Mutating a minibinder against a Wielerella bovis glutaredoxin family protein

Target, a glutaredoxin family protein from Wielerella bovis: MKKSSIMLFISLAMFACSSEVSYKTEDVQALAQSVKAHEITLYGTADCIYCTQAKQWLNQNQFAFTDCDINNNAQCAAQFKHHQGYGTPLIVIQRHGKQHIMRNGFDSDEFLLALQSGK

Starting binder: DDDLIDIYYEITLILLIEKLLKSGVSAYSIYLLAEKRYKMVIDIIEREIDDEEEAEELKRRIRRRFKKLAKDLLEYVRERRRRRGGFHRFRFNQ

The two are predicted to dock like this:
């Protein structure tokens, strides 16, 4: 096939199923099996509803994580400040020698994309 | 003329991704779709292009595009996150 025809075929293949795009529970669970608790740290407080919601999502999808309460653990508070935290939850992903910091709360798309971009 | 065809297809792809994001499709779902298609394209290149140098160049170009898409999706979601709620901002008392 000529180079231009291959590029057209490649572009069309990338468009083929765009209208019904969704991810499966299996995709997320397979990713979760590869993650260790020390690779994900959630800095939060006990009365933080958004922290509770983030932890519920993580547990529901079987992600291990380290729960770091900044009001009841001085080391957690120091780490939160070191990561320039200014609100909760703050989530730090440390994998494969790379770090991604979610300073503006938990978002499942950002979390999942950050885990994949570490490869 | 091949360069113009490539530019046209790049613009078309960008517009489709923007439409999907605006329609509420998850950025992670777009990433997974793109990854699945990227792997299919790599398989096609390995099967259909006999010239190993040409095949390797094309695979490098496709991988670069896929990595850029992944990075752009992450940045899109981070920027969207900055504008939304779901976060307790502290007021530091000093």
């Amino acid at each position: 096939m000529k180079k231009s025809s291959i590029m057209l075929f490649i572009s069309l293949a990338m468009f083929a199923c765009s209208s019904e795009v969704s991810y499966k529970t299996e995709d997320v669970q397979a990713l979760a099996q590869s993650v260790k608790a020390h690779e994900i740290t959630l800095y939060g407080t006990a009365d933080c509803i958004y922290c509770t919601q983030a932890k519920q999502w993580l547990n529901q999808n079987q992600f291990a994580f380290t729960d770091c309460d900044i009001n009841n653990n001085a080391q957690c508070a120091a780490q939160f400040k070191h990561h320039q935290g200014y609100g909760t939850p703050l989530i730090v992903i440390q994998r494969h020698g790379k770090q991604h910091i979610m300073r503006n709360g938990f978002d499942s798309d950002e979390f999942l994309l950050a885990l994949q971009s570490g490869k | 003329d091949d360069d113009l065809i490539d530019i046209y297809y790049e613009i078309t792809l960008i517009l489709l991704i923007e439409k999907l994001l605006k329609s509420g499709v998850s950025a992670y779902s777009i990433y997974l779709l793109a990854e699945k298609r990227y792997k299919m394209v790599i398989d096609i290149i390995e099967r259909e292009i006999d010239d190993e140098e040409e095949a390797e160049e094309l695979k490098r170009r496709i991988r670069r595009r896929f990595k850029k898409l992944a990075k752009d999706l992450l940045e899109y979601v981070r920027e969207r996150r900055r504008r939304r709620g779901g976060f307790h901002r502290f007021r530091f008392n000093q």

The binder had three helices and a tail. Helices 1 and 2 lay along the target's greasy N-terminal helix, helices 2 and 3 met the helix carrying target D109, E110 and L113, and the tail reached target Y86 through T88. All structures and binding effects here are computed guesses, not measurements. Each mutant was compared with the reference, the best design up to then.

The first mutant was A27R+R78E+F87Y+R89L. A27 had touched target D109, R78 had paired with target E110, and F87 and R89 had met target Y86. The variant was predicted to bind worse. E78 faced E110, trading a salt bridge for likely repulsion, and Y87 touched less of the target.

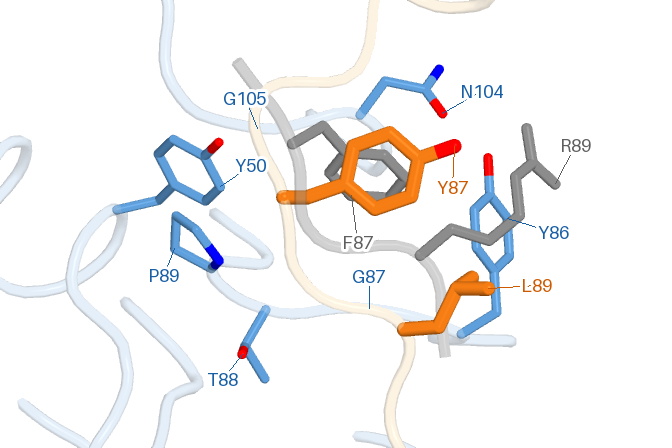
F87Y and R89L near target Y86 and N104, with old side chains gray, new ones orange and target residues blue. The close-ups each come from a single predicted structure, whose polar contacts are dashed; the text goes by what most predictions agree on, which may be fewer bonds.

R89G alone removed the tail side chain resting on target Y86. Predicted affinity increased, making this the reference. G89 only grazed target Y50, T88 and P89, so the contacts offered little explanation; glycine may have let the tail settle more easily.

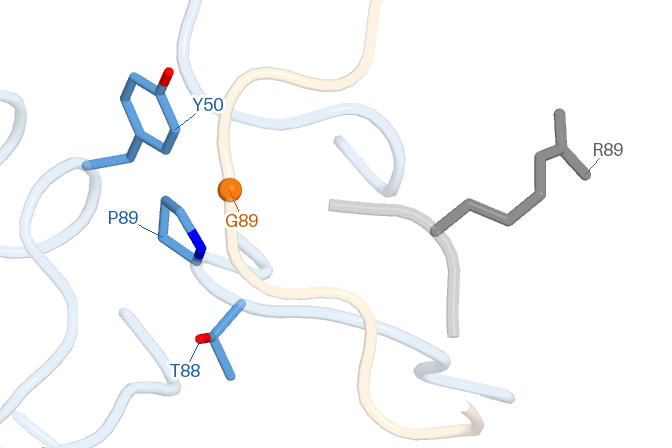
R89G near target Y50, T88 and P89, with the old binder laid onto the new pose.

In Y31F+L32F+L33I+K67Y, the three helix 2 residues had touched target L113 and Q116, Y23 and D27, and C17, respectively; K67 had brushed target K119. The predicted consequence was greatly weakened binding. Both phenylalanines kept their predecessors' partners, I33 shifted to target V21, and Y67 found no steady contact. None of this accounted for so large a loss.

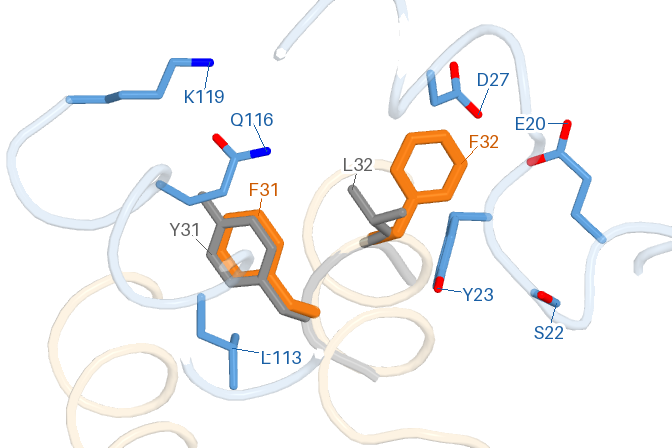
L32F and Y31F near target Y23, D27, L113 and Q116.

R37A+L74A shortened two side chains. R37 had hydrogen-bonded to the backbone of target A13 and M14, and L74 had packed against target H100, E110, L113 and A114. The variant was predicted to bind far worse. A37 retained only M14 and A74 hardly reached L113. Either the lost hydrogen bonds or the lost packing could have been responsible.

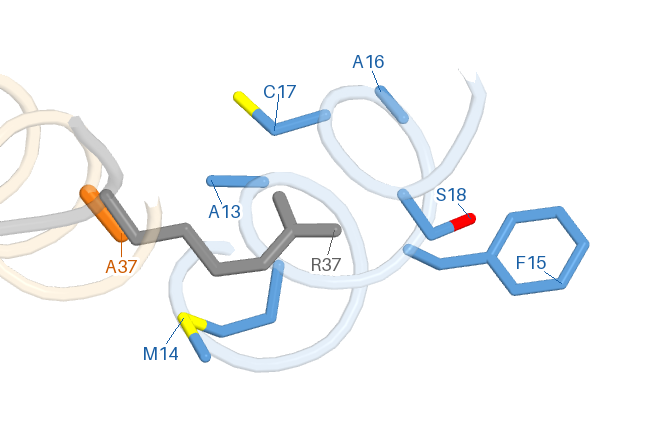
R37A beside target A13, M14 and C17.

A27K+L32H+R37I+F87I altered contacts with target D109, Y23, M14 and N104, respectively. Expected affinity fell sharply, and the model could not place the binder reliably. Isoleucine cannot supply arginine's side-chain hydrogen bonds, but that was only one possible cause.

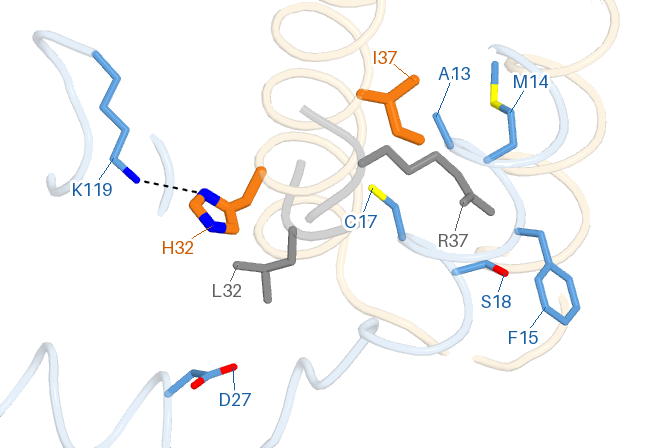
R37I and L32H near target A13, M14 and D27.

Next came Y28Q+R81H+R91V+N93L. Y28 had packed against target Y23, L112 and L113 and hydrogen-bonded to target Q116, R81 had paired with target E110, and the tail residues had skimmed target Y86. The modelled result was much weaker binding, with no trustworthy arrangement of the complex. Losing the well-packed aromatic ring at 28 was a plausible culprit.

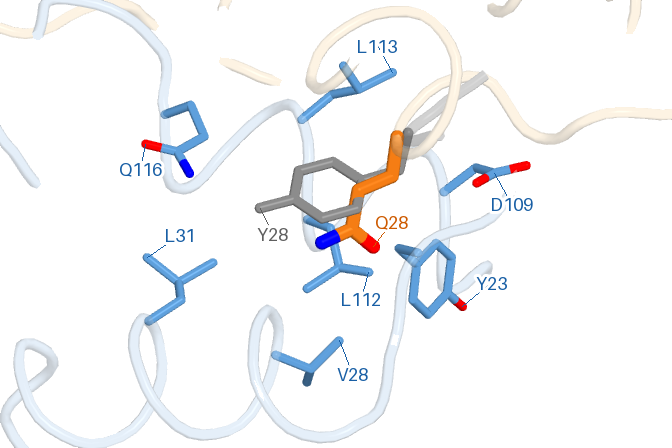
Y28Q near target Y23, L112, L113 and Q116, with the variant laid onto the earlier pose.

E48R reversed a helix 2 charge beside target M1. The variant was predicted to bind about as well, and the reference stayed. R48 made no lasting contact, suggesting the M1 contact had been worth little.

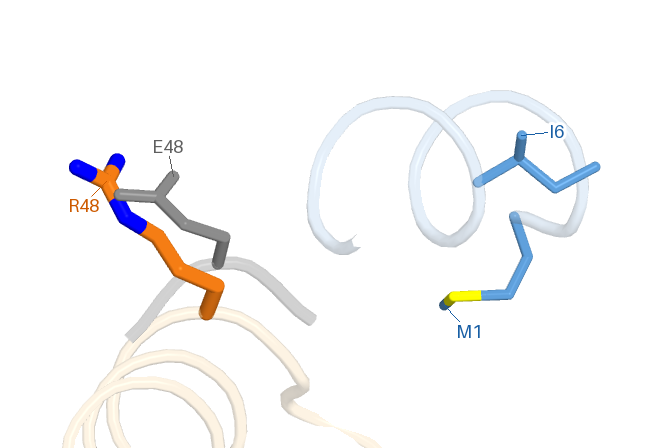
E48R near target M1 and I6.

In L13Y+S29L+L73V+F87I, the old residues had touched target M14, Y23, L113 and N104, respectively, S29 through a hydrogen bond to the backbone. Predicted affinity dropped steeply. Y13 and I87 lost contact, V73 kept L113, and L29 packed along target V21 through Y23. That packing may have been a poor substitute for serine's hydrogen bond.

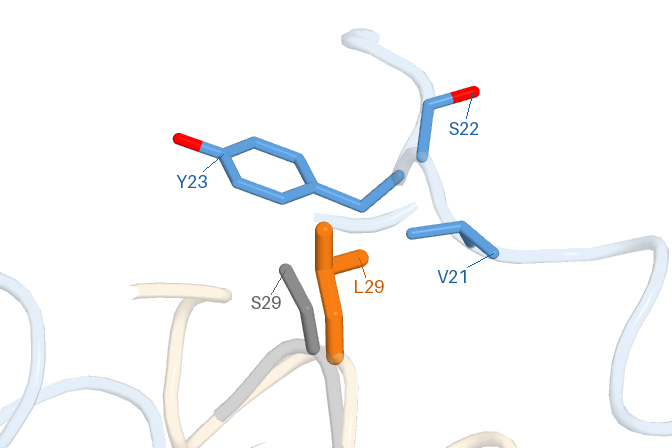
S29L against target V21, S22 and Y23.

Y8H+R91Q changed helix 1 and the tail. Y8 had touched target M7 and hydrogen-bonded to target S11, while R91 had grazed target Y86 and G87. The computed consequence was strengthened binding, and this became the reference. H8 kept the S11 bond, added one to M7's backbone and reached target I10. Q91 packed on target C48 and Y50 and paired its backbone with target T88. Either improved fit could have supplied the gain.

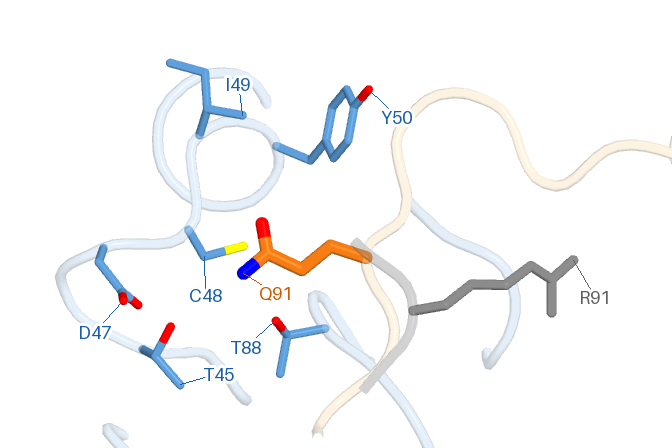
R91Q near target C48, Y50 and T88, with the old binder laid onto the new pose.

In D1H+I5T+L16A+A27I, I5 had packed on target K3 and I6, D1 had brushed K3, L16 had brushed target M14 and F15, and A27's backbone had bonded to target D109. The variant was predicted to bind worse. H1 and I27 gained packing, but T5 shifted to target M7, A16 lost contact and H8 lost its backbone bond. Smaller side chains probably loosened helix 1.

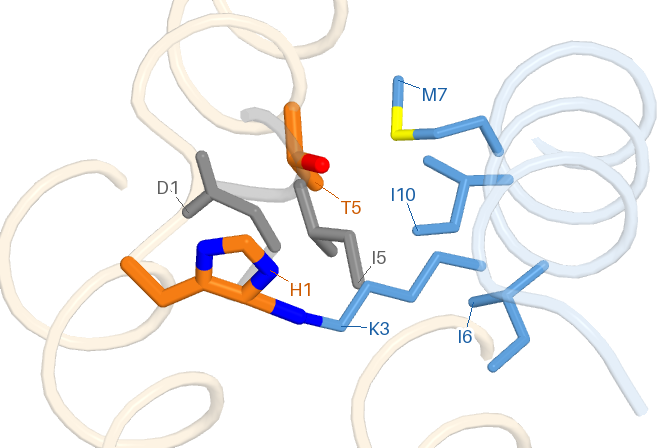
I5T and D1H near target K3, I6 and M7.

D1W+A70L+R81I+F87L replaced contacts with target K3, S117, E110 and Y86, respectively, the first and last slight. Expected affinity stayed put, as did the reference. W1 packed on K3 and L70 on target L113, Q116 and S117, while I81 gave up arginine's hydrogen bonds and salt bridge. Gains and losses may have cancelled.

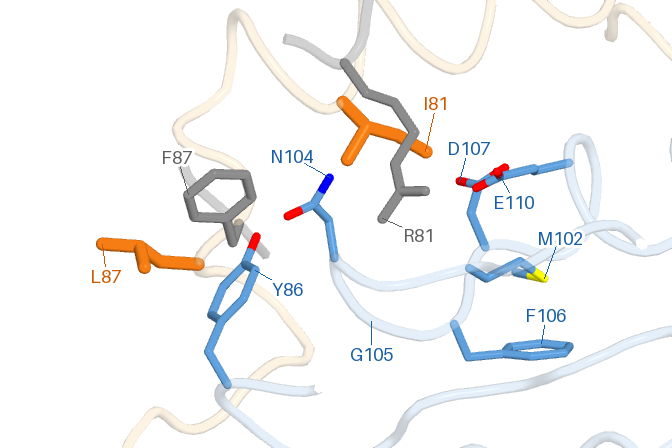
R81I and F87L near target Y86, N104, D107 and E110.

L15F enlarged a helix 1 residue that had just reached target F15. The predicted consequence was preserved binding, with no change of reference. The two rings packed together, apparently to little benefit.

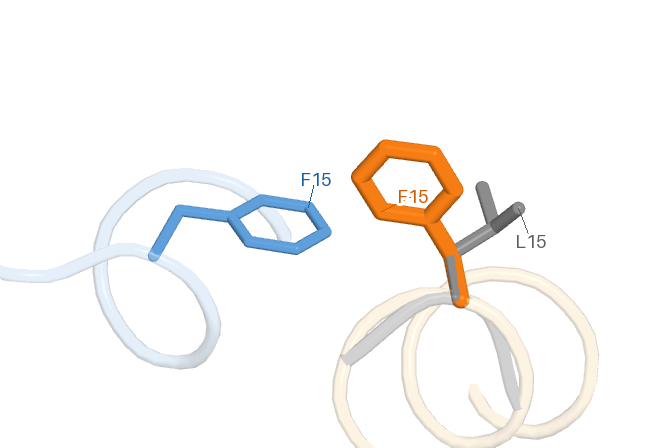
Binder L15F beside target F15.

In L16K+Y31F+L33F+F92E, both leucines had made only glancing contacts, Y31 had packed on target L113 and Q116, and F92 on target Y86. The variant was predicted to bind far worse. F31 and E92 kept those partners, K16 grazed target S18, F33 reached target V21, and H8 lost contacts. Y31F had now featured in two large losses, which cast suspicion on removing the hydroxyl without isolating it.

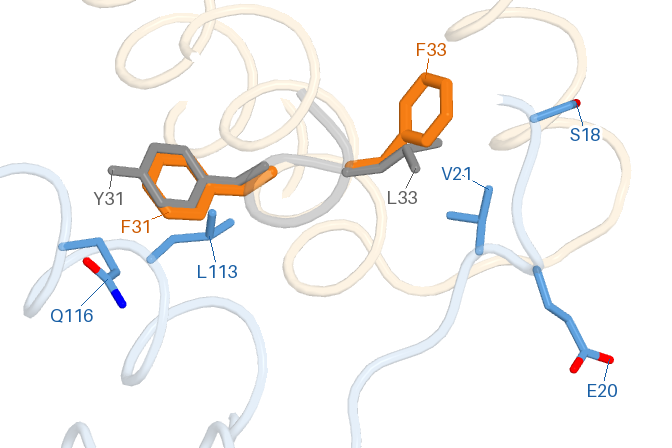
Y31F and L33F near target V21, L113 and Q116.

V25Y+V41W+V77E+R78K replaced valines packed on target V21, on I10 and M14, and on D109 and E110, plus the arginine paired with E110. Predicted affinity fell heavily, and no dependable pose emerged. A glutamate beside two target carboxylates probably hurt, and the large rings may not have fitted.

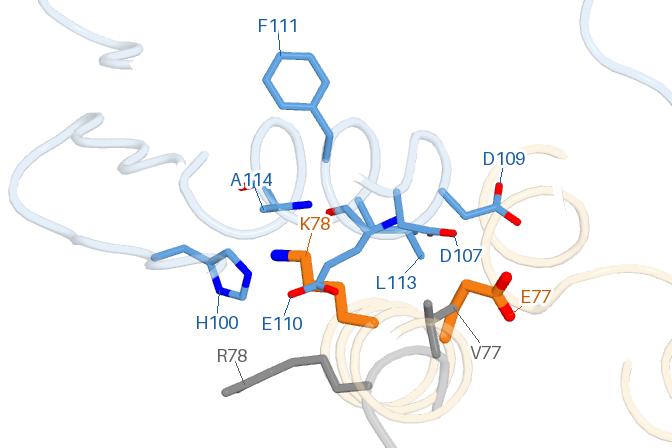
V77E and R78K near target H100, D109 and E110, with the variant laid onto the earlier pose.

In L4E+L33I+K67Y+K71D, the leucines had scarcely touched the target, K67 had no steady partner, and K71 had sat near target K98. The modelled result was stronger binding, giving a new reference. E4 packed on target K3, I33 grazed target E20, Y67 packed on target K119, and D71 hydrogen-bonded to target S117 and the G118 backbone. L33I and K67Y had appeared in an earlier loss, so the difference may have lain in their companions, with acids now beside target lysines.

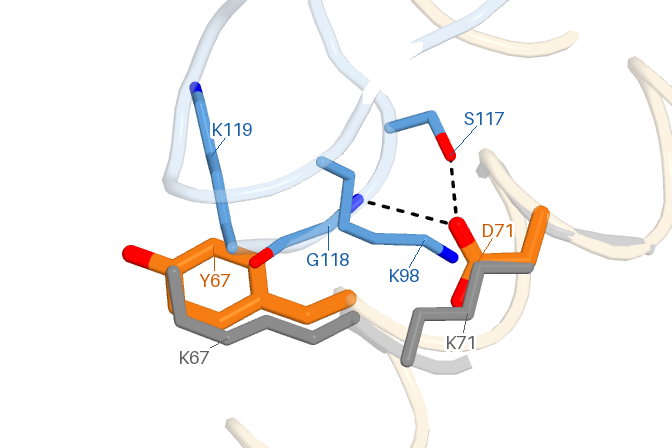
K71D and K67Y near target K98, S117, G118 and K119.

In E48M+L74F+R81H+F90L, E48 had packed on target I6 and F9, L74 on target E110 and its neighbors, and F90 on target Y86, G87, N104 and G105; R81 had paired with E110. The variant was predicted to bind worse. M48 kept its packing, F74 lost E110, H81 replaced the salt bridge with a hydrogen bond, and L90 left N104 and G105. As R81I had been tolerated in one combination, the salt bridge alone seemed an insufficient explanation.

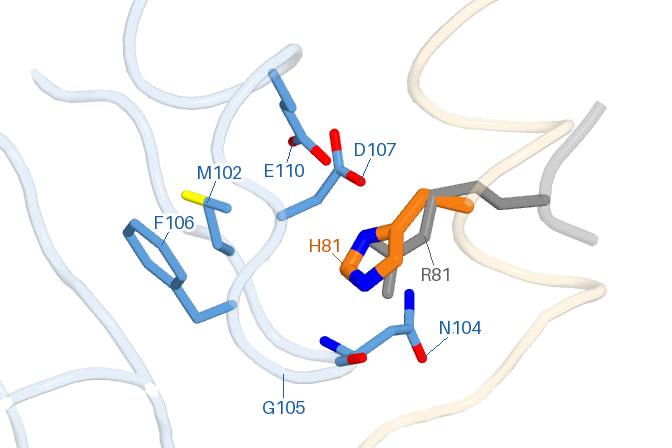
R81H near target N104, D107 and E110.

R37Y+V41I+R78P+F92W changed both the arginine bonded to the backbone of target A13, M14 and A16 and the one paired with target E110. V41 had touched target I10 and M14, and F92 target Y86. Expected affinity decreased. Y37 bonded to I10's backbone instead, I41 lost M14, and W92 kept Y86. P78 lost the salt bridge and probably strained helix 3.

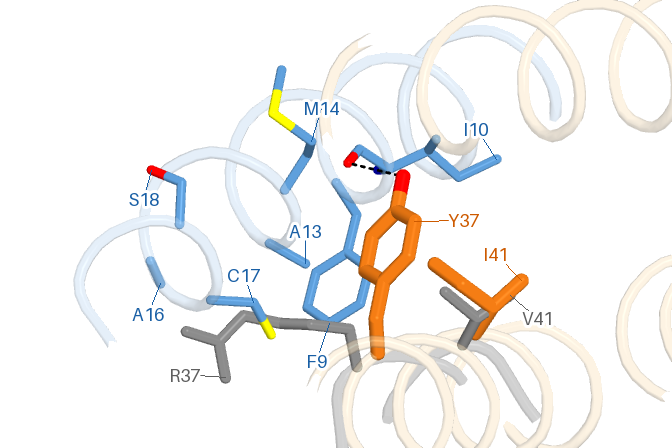
R37Y and V41I near target I10, A13, M14 and A16.

The best design carried L4E+Y8H+L33I+K67Y+K71D+R89G+R91Q. It had a confidently modelled interface and was predicted to bind far better than the start.

Final binder: DDDEIDIHYEITLILLIEKLLKSGVSAYSIYLIAEKRYKMVIDIIEREIDDEEEAEELKRRIRRRFYKLADDLLEYVRERRRRRGGFHGFQFNQ

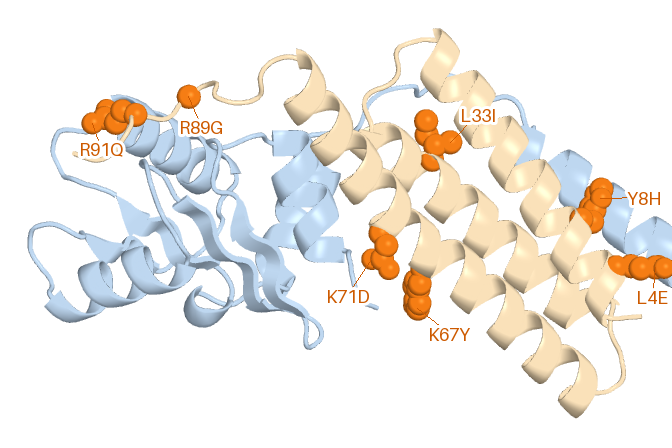
The final complex, target pale blue and binder pale orange, with changed side chains as orange spheres.

The predictions favored covering the target's N-terminal helix with hydrophobic binder residues such as I5, L13 and V41, while H8 and R37 hydrogen-bonded to it. At the target's C-terminal helix they favored aromatic Y28 and Y31, aliphatic L74 and V77, and R78 against target E110. Small, polar S29 suited the backbone of target Y23, and E4 and D71 suited the neighborhoods of target K3 and K98. The tail did best with glycine at 89, F90 on target Y86, and Q91 along target T88.

They disfavored acids at binder 77 and 78, replacing R37, and shrinking Y28 or L74, and extra packing alone often brought no gain. Only R89G improved predicted binding by itself; the other preferences were inferred from combined mutations and modelled contacts.